# Interface edits in a minibinder against a bacterial DUF4258 protein

The binder covered a surface of a bacterial DUF4258 domain-containing protein made up of a largely polar helix, strands bearing aromatic and aliphatic side chains, and loops rich in arginine. All structures and outcomes were predicted by computation, and no binding was measured.

Target sequence: MELPDQQAFIDRKARENIEHPDGTQMDGSRHAITEMIQDQLTRSEVETALADCEIIEDYPTTHRSLPDCLVLGRLPNTQPLHAVAAIDEARDRIFVVTIYRPSPKRWEHDWRTRKSLLS

Starting binder, 75 residues: SFEERIRAIKEGFEAALASGNAEILAKGYEKQMDEYLKLKAEIKEAGDKSAEDMAKDVHEEMTLKAFPEMYRLSQ

Backbone model:
């Protein structure tokens, strides 16, 4: 699956999930759910951010794992949110591996360009 | 101590990263993320600002190193 098709898949499933939020379109790992709770983000806020996200790094696989995408979305307060989303074509769903709020120490002001990491 | 646990998490992750094996890295990432999330909750409850600062960004750092490397190893 090429990058434009991955973006289209994510866009479609995230929108379908907003309309039918029963977990069949989008599901989350235990880590993603725990991080969301600890950061006091609601499920709705995260799902909305992912419904209009952009793939910023692509980790396609040639092995038994699902292809992963690092995506950038925006919370309702306009703050950036990053997520690692796996493309699960066989189950026709997105699986959210983890989420976090990106740090300005690691990302340029566009939140999509990695800063040079000097130890 | 919180500092020792932060160091242990980083060391465990770096060992998984250095293994050169995608499955070992994936399992190591998952294990250390579990430990990080438990530690983060404990630090917050204790109100230990020094430990909180030390633990800052551990999640993001592990994620940003793990996924590119798993892809590279799968090529």
């Amino acid at each position: 699956m090429e990058l434009p098709d991955q973006q289209a898949f994510i866009d479609r499933k995230a929108r379908e999930n907003i309309e039918h939020p029963d977990g069949t379109q989008m599901d989350g790992s235990r880590h993603a759910i725990t991080e969301m709770i600890q950061d006091q983000l609601t499920r709705s806020e995260v799902e909305t951010a992912l419904a209009d996200c952009e793939i910023i790094e692509d980790y396609p696989t040639t092995h038994r794992s699902l292809p992963d995408c690092l995506v950038l979305g925006r919370l309702p307060n306009t703050q950036p949110l990053h997520a690692v989303a796996a493309i699960d074509e066989a189950r026709d769903r997105i699986f959210v591996v983890t989420i976090y709020r990106p740090s300005p120490k690691r990302w340029e002001h566009d939140w999509r360009t990695r800063k040079s990491l000097l130890s | 101590s919180f500092e020792e646990r932060i160091r242990a998490i980083k060391e465990g992750f770096e060992a998984a990263l250095a293994s050169g094996n995608a499955e070992i890295l994936a399992k190591g990432y998952e294990k250390q993320m579990d430990e990080y999330l438990k530690l983060k909750a404990e630090i917050k409850e204790a109100g230990d600002k020094s430990a909180e600062d030390m633990a800052k960004d551990v999640h993001e750092e592990m994620t940003l190193k793990a996924f590119p490397e798993m892809y590279r190893l799968s090529q």

Binder helix 2 lay against the target helix, from R30 to D39. Binder helix 3 ran from the target's R106 loop across Y100 to Y59. Each step edited the best design so far and was compared with it.

## Step 1: E60R and P68L

Binder E60 rested against target Y100, P102, S103 and R106, with hydrogen bonds to W107 and the S103 backbone. Binder P68 touched target Y59. With arginine and leucine in their places, the variant scored far below the start and could not be placed reliably. Arginine cannot accept hydrogen bonds as glutamate does and may repel target R106, although either edit could have been responsible.

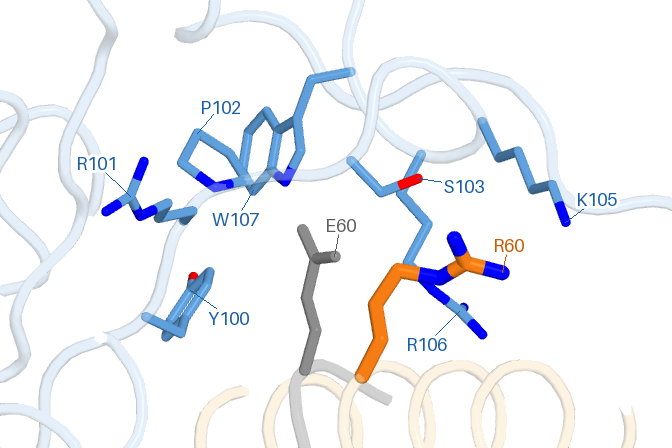
E60R laid onto the earlier pose near target Y100, R106 and W107, with the old side chain gray, the new one orange and target residues blue. The close-ups each come from a single predicted structure, whose polar contacts are dashed; only those that persist from model to model count as bonds in the text.

## Step 2: T63L

Leucine replaced binder T63, which touched target Y100. Predicted binding was reduced. The leucine reached target T98 as well as Y100, but binder H59 lost its contact with target E35 and its hydrogen bond to T98, and binder E60 left target P102. The larger side chain probably crowded its neighbours.

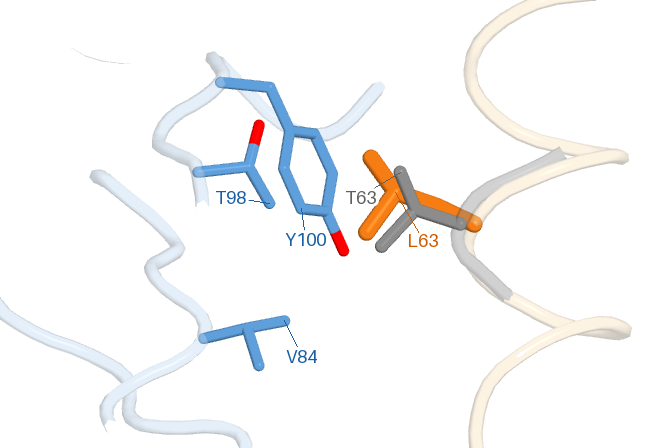
T63L with target V84, T98 and Y100.

## Step 3: L37T and E60T

Threonine replaced both binder L37, which lay against target H31 and T34, and binder E60, at the target's S103 loop. Computed binding went down sharply, and no dependable pose emerged. Threonine plausibly offered too little nonpolar surface at one site and too little reach at the other, but the effects were not separated.

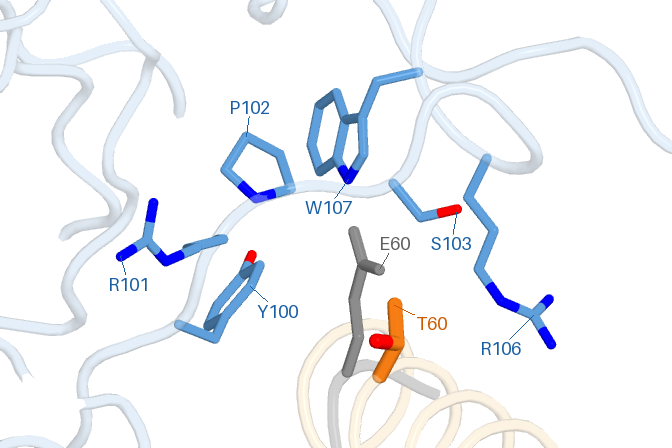
E60T with target Y100, S103, R106 and W107.

## Step 4: E60M and Y71W

The hydrogen-bonding binder E60 became methionine, and binder Y71, which touched target Y59 and P60, became tryptophan. The pair ranked far lower, with its position on the target uncertain. Methionine has roughly glutamate's length without its carboxylate, so lost polar bonds are a possible cause, as is the bulk of tryptophan.

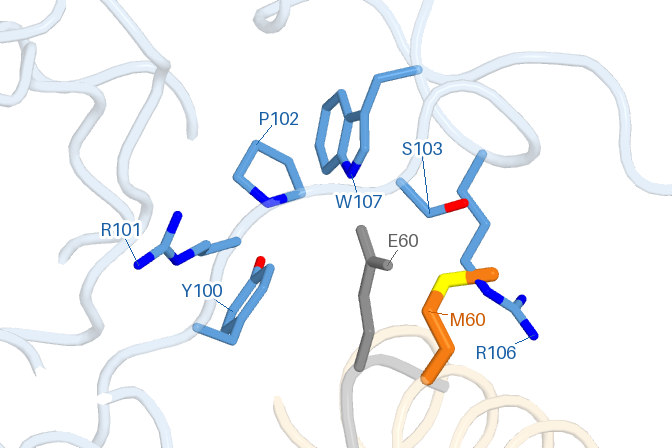
E60M laid onto the earlier pose near target S103, R106 and W107.

## Step 5: F67D and Y71I

Aspartate replaced binder F67, which sat against target Y59, D68 and V84, while isoleucine replaced binder Y71 beside target Y59 and P60. Predicted binding was greatly reduced. The binder shifted, with the aspartate hydrogen-bonding to target S65 and the isoleucine only grazing target S29, F95 and V97. Losing both rings and introducing a negative charge near target D68 probably disfavoured the original placement.

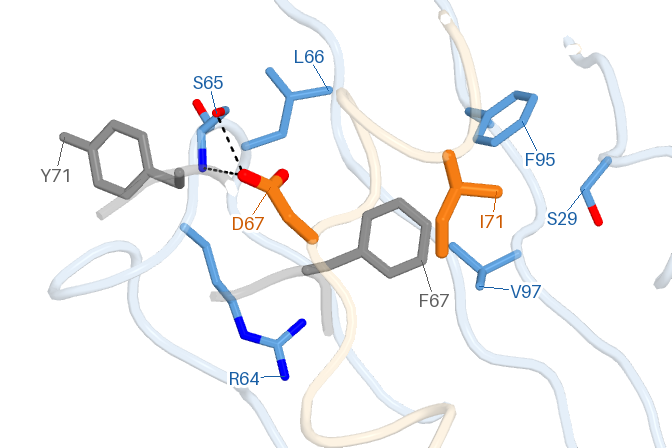
F67D and Y71I near target S29, S65, F95 and V97, with the old binder laid onto the new pose.

## Step 6: P68I

Binder P68, next to target Y59, was changed to isoleucine. This single edit scored far below the start and left the pose unresolved. Proline may shape helix 3 in a way that suits this surface, though the contacts alone did not explain so large a loss.

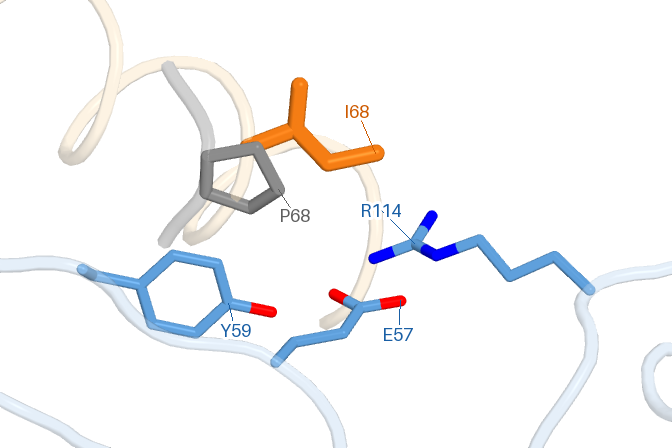
P68I laid onto the earlier pose near target E57, Y59 and R114.

## Step 7: D57H and E61D

Both edited residues faced target R106, which binder D57 touched and binder E61 held in a salt bridge. Computed binding went up, and both edits were carried forward. Binder H57 only brushed target K105 and R106, whereas binder D61 kept the salt bridge and also lay against the arginine. The shorter acid may have made a snugger pair, but it was not tested alone.

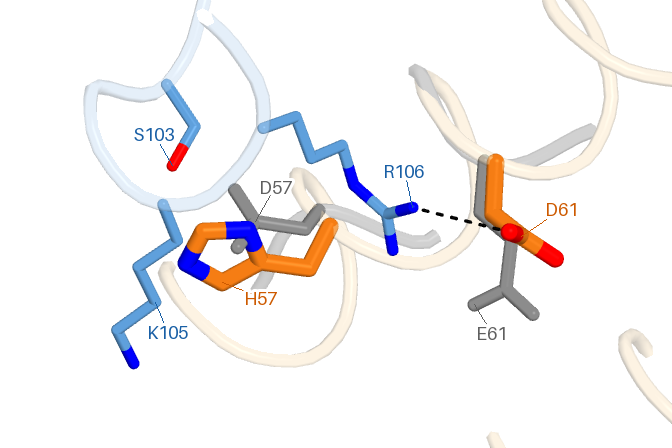
D57H and E61D with target S103, K105 and R106.

## Step 8: L64E

Glutamate replaced binder L64, which nestled against target W107 and R114 and bonded to R114 through its backbone. The variant ranked far lower and had no reliable pose. Despite the nearby arginines, this site appeared to need nonpolar surface against the tryptophan, where a partly buried charge would be costly.

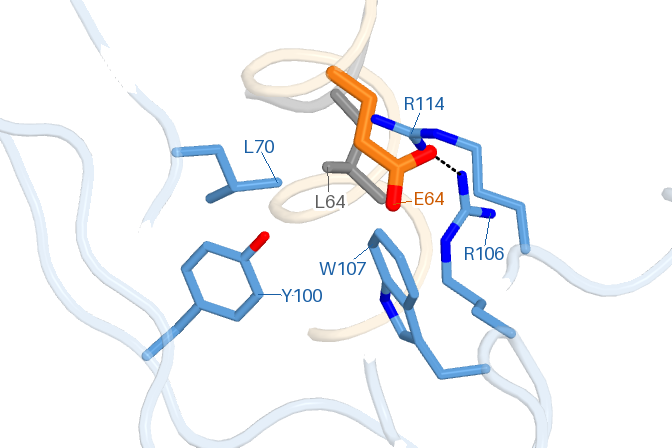
L64E with target L70, W107 and R114.

## Step 9: E11A and Y71S

Binder E11, on helix 1 without steady target contact, became alanine, and binder Y71, against target Y59 and P60, became serine. Predicted binding was essentially unchanged, and the pair was not kept. The alanine also made no lasting contact, while the serine still touched target Y59 and hydrogen-bonded to the P60 backbone. That bond may have offset the loss of the ring.

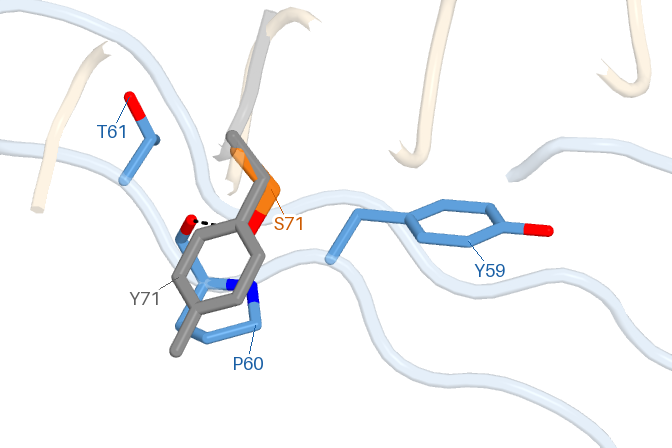
Y71S with target Y59, P60 and T61.

## Step 10: Y29W and H57D

Binder Y29, which grazed target T98, became tryptophan, and binder H57, loosely touching target K105 and R106, reverted to aspartate. The variant scored above the best design so far and replaced it. The tryptophan lay against target V97 and T98, and the aspartate formed salt bridges with target K105 and R106. Fuller coverage of the strand and better charge pairing could each have contributed.

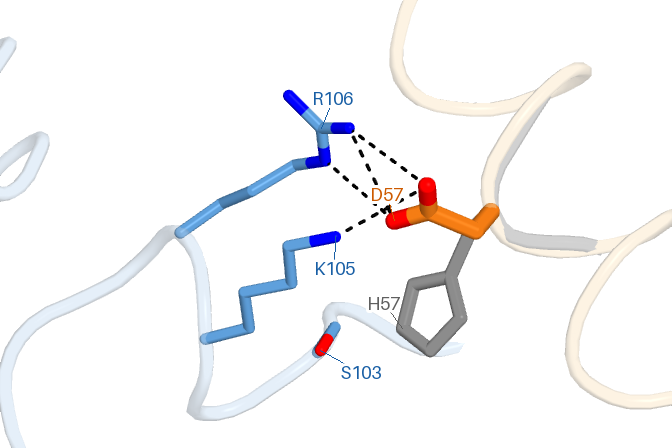
H57D with target S103, K105 and R106.

## Step 11: L37T and P68L

Threonine replaced binder L37, against target H31 and T34, and leucine replaced binder P68, against target Y59. Computed binding fell steeply, with no trustworthy placement. Both edits had earlier accompanied changes to binder E60, so this result suggested that at least one was harmful even with that glutamate intact.

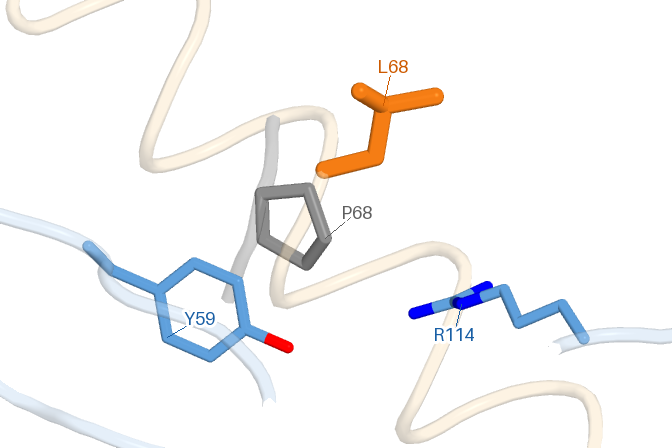
P68L laid onto the earlier pose near target Y59 and R114.

## Step 12: P68I and Y71K

Binder P68 and Y71, which both touched target Y59, became isoleucine and lysine. The design ranked lower. The isoleucine met target R114 instead of Y59, and binder L64 lost its backbone hydrogen bond to that arginine. The lysine lay along target Y59 and P60 and bonded to the D58 backbone. Removing proline may again have disturbed helix 3, with the lysine or the edits kept since step 6 softening the effect.

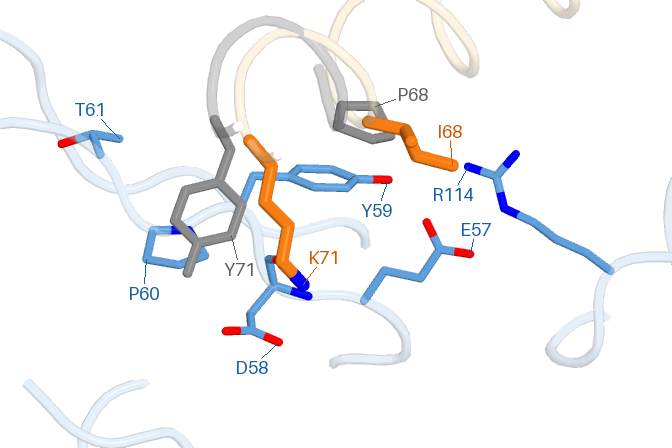
P68I and Y71K with target D58, Y59, P60 and R114.

## Step 13: K40R and E60P

Binder K40, which touched target Q38 and paired with D39, became arginine, and binder E60, bonded to target S103 and W107, became proline. Predicted binding was severely reduced, and the pose was undetermined. Arginine preserves the charge, whereas proline removes the carboxylate and can distort a helix, making E60P the likelier, though unproven, cause.

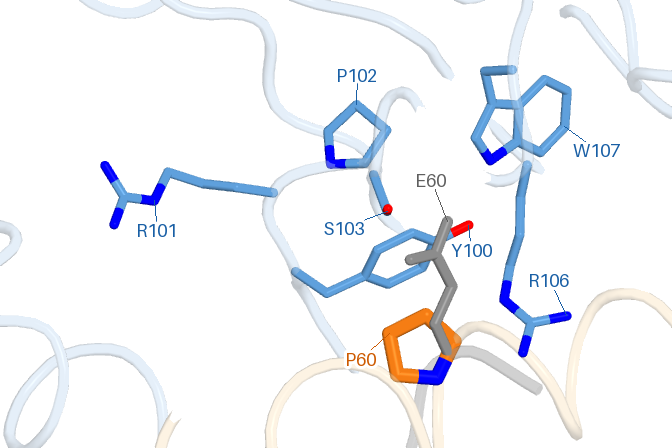
E60P laid onto the earlier pose near target Y100, S103 and W107.

## Step 14: Y71S

Serine again replaced binder Y71 beside target Y59 and P60, this time alone. Predicted binding was improved, and the edit was kept. The serine retained contact with target Y59 and hydrogen-bonded to the P60 backbone, suggesting that a small hydroxyl side chain fits here. The same contacts brought no gain in step 9, so the benefit may depend on binder position 11, 29 or 57.

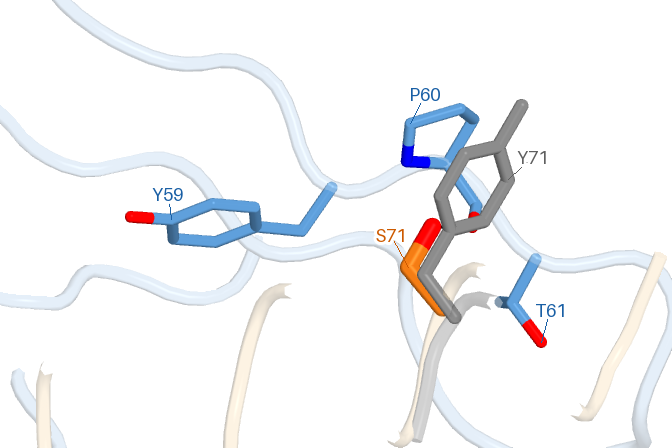
Y71S beside target Y59, P60 and T61.

## Step 15: L64Y

Binder L64, against target W107 and R114, became tyrosine. Computed binding went down. The ring kept those contacts and added target R106, and binder A22 and E60 gained interactions, but binder H59 lost target Y100 and binder F67 lost target V97. The extra bulk may have eased helix 3 away from the strands.

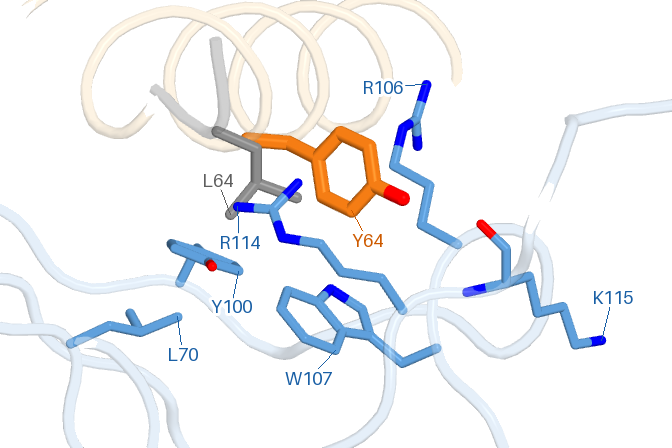
L64Y with target Y100, R106, W107 and R114.

## Step 16: K56Y and P68K

Tyrosine replaced binder K56, in marginal contact with target D39, and lysine replaced binder P68, beside target Y59. The variant scored far below the best design so far, without a credible pose. The loss matched those of other variants lacking this proline, although removing a positive charge near target D39 may also have mattered.

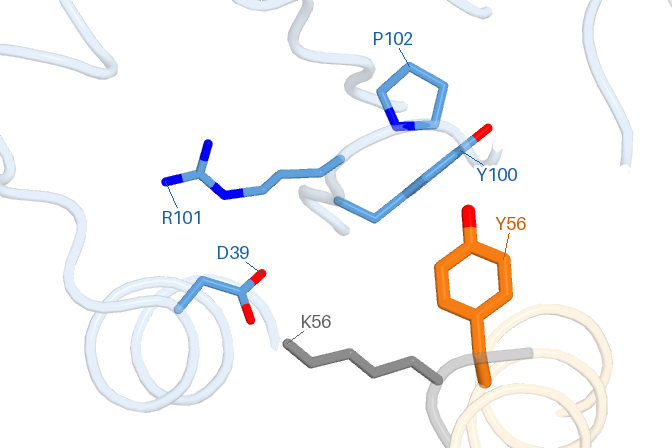
K56Y with target D39, Y100, R101 and P102.

## Step 17: K56R

Binder K56, at the fringe of target D39, became arginine. The design ranked about level, and lysine was retained. The arginine formed a salt bridge with target D39 but also approached target R101, so attraction and repulsion may have cancelled.

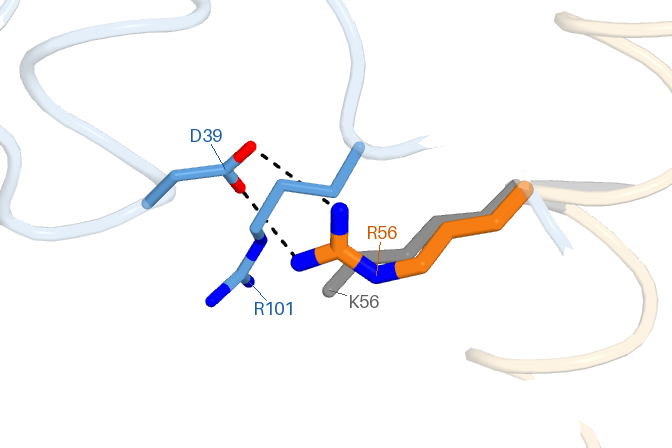
K56R with target D39 and R101.

## Step 18: K44T and F67I

Binder K44, hydrogen-bonded to the target Q38 backbone, became threonine, and binder F67, against target Y59, D68, V84 and V97, became isoleucine. A large drop in computed binding followed. The threonine made no steady contact, and the isoleucine missed target V97. Binder W29, K40 and L64 also lost interactions with target T98, Q38 and R114, respectively. Together, the shorter side chains seemed to loosen both interface helices.

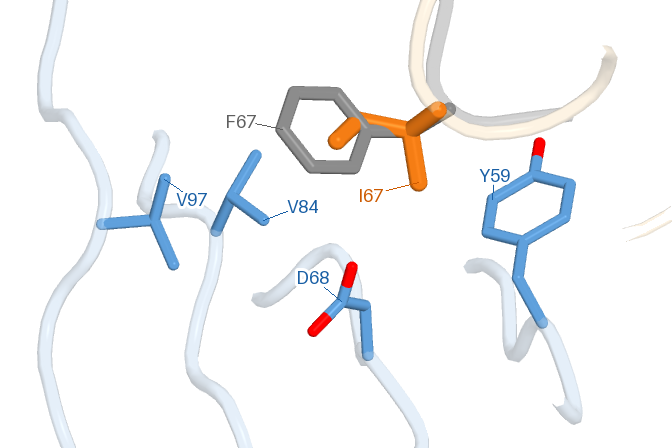
F67I with target Y59, D68, V84 and V97.

## The final design and what the target favours

The best design came from step 14. It carried Y29W, E61D and Y71S and ranked far higher than the start, with a confidently predicted interface.

Final binder: SFEERIRAIKEGFEAALASGNAEILAKGWEKQMDEYLKLKAEIKEAGDKSAEDMAKDVHEDMTLKAFPEMSRLSQ

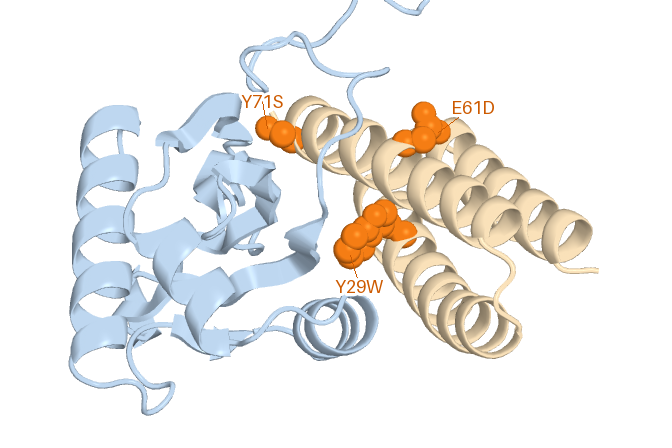
The final complex, with the target pale blue, the binder pale orange and the side chains that differ from the start as orange spheres.

On binder helix 3, the predictions favoured glutamate at 60 to bond with target S103 and W107, and aspartates at 57 and 61 facing target R106. They favoured leucine at 64 against target W107 and R114, phenylalanine at 67 over the strands, and proline at 68 beside target Y59. Small hydroxyl side chains suited binder positions 63 and 71.

On binder helix 2, the favoured design placed tryptophan at 29 against target V97 and T98 and leucine at 37 against target H31 and T34. Binder D34 paired with target R30, and lysines at 40 and 44 reached the target's Q38 and D39 region. None of these helix 2 positions was tested alone.

The predictions argued against added bulk at binder positions 63 and 64, a negative charge at 64, and replacing proline 68. Every variant lacking binder E60, F67 or L37 also ranked far lower, although each carried a second edit.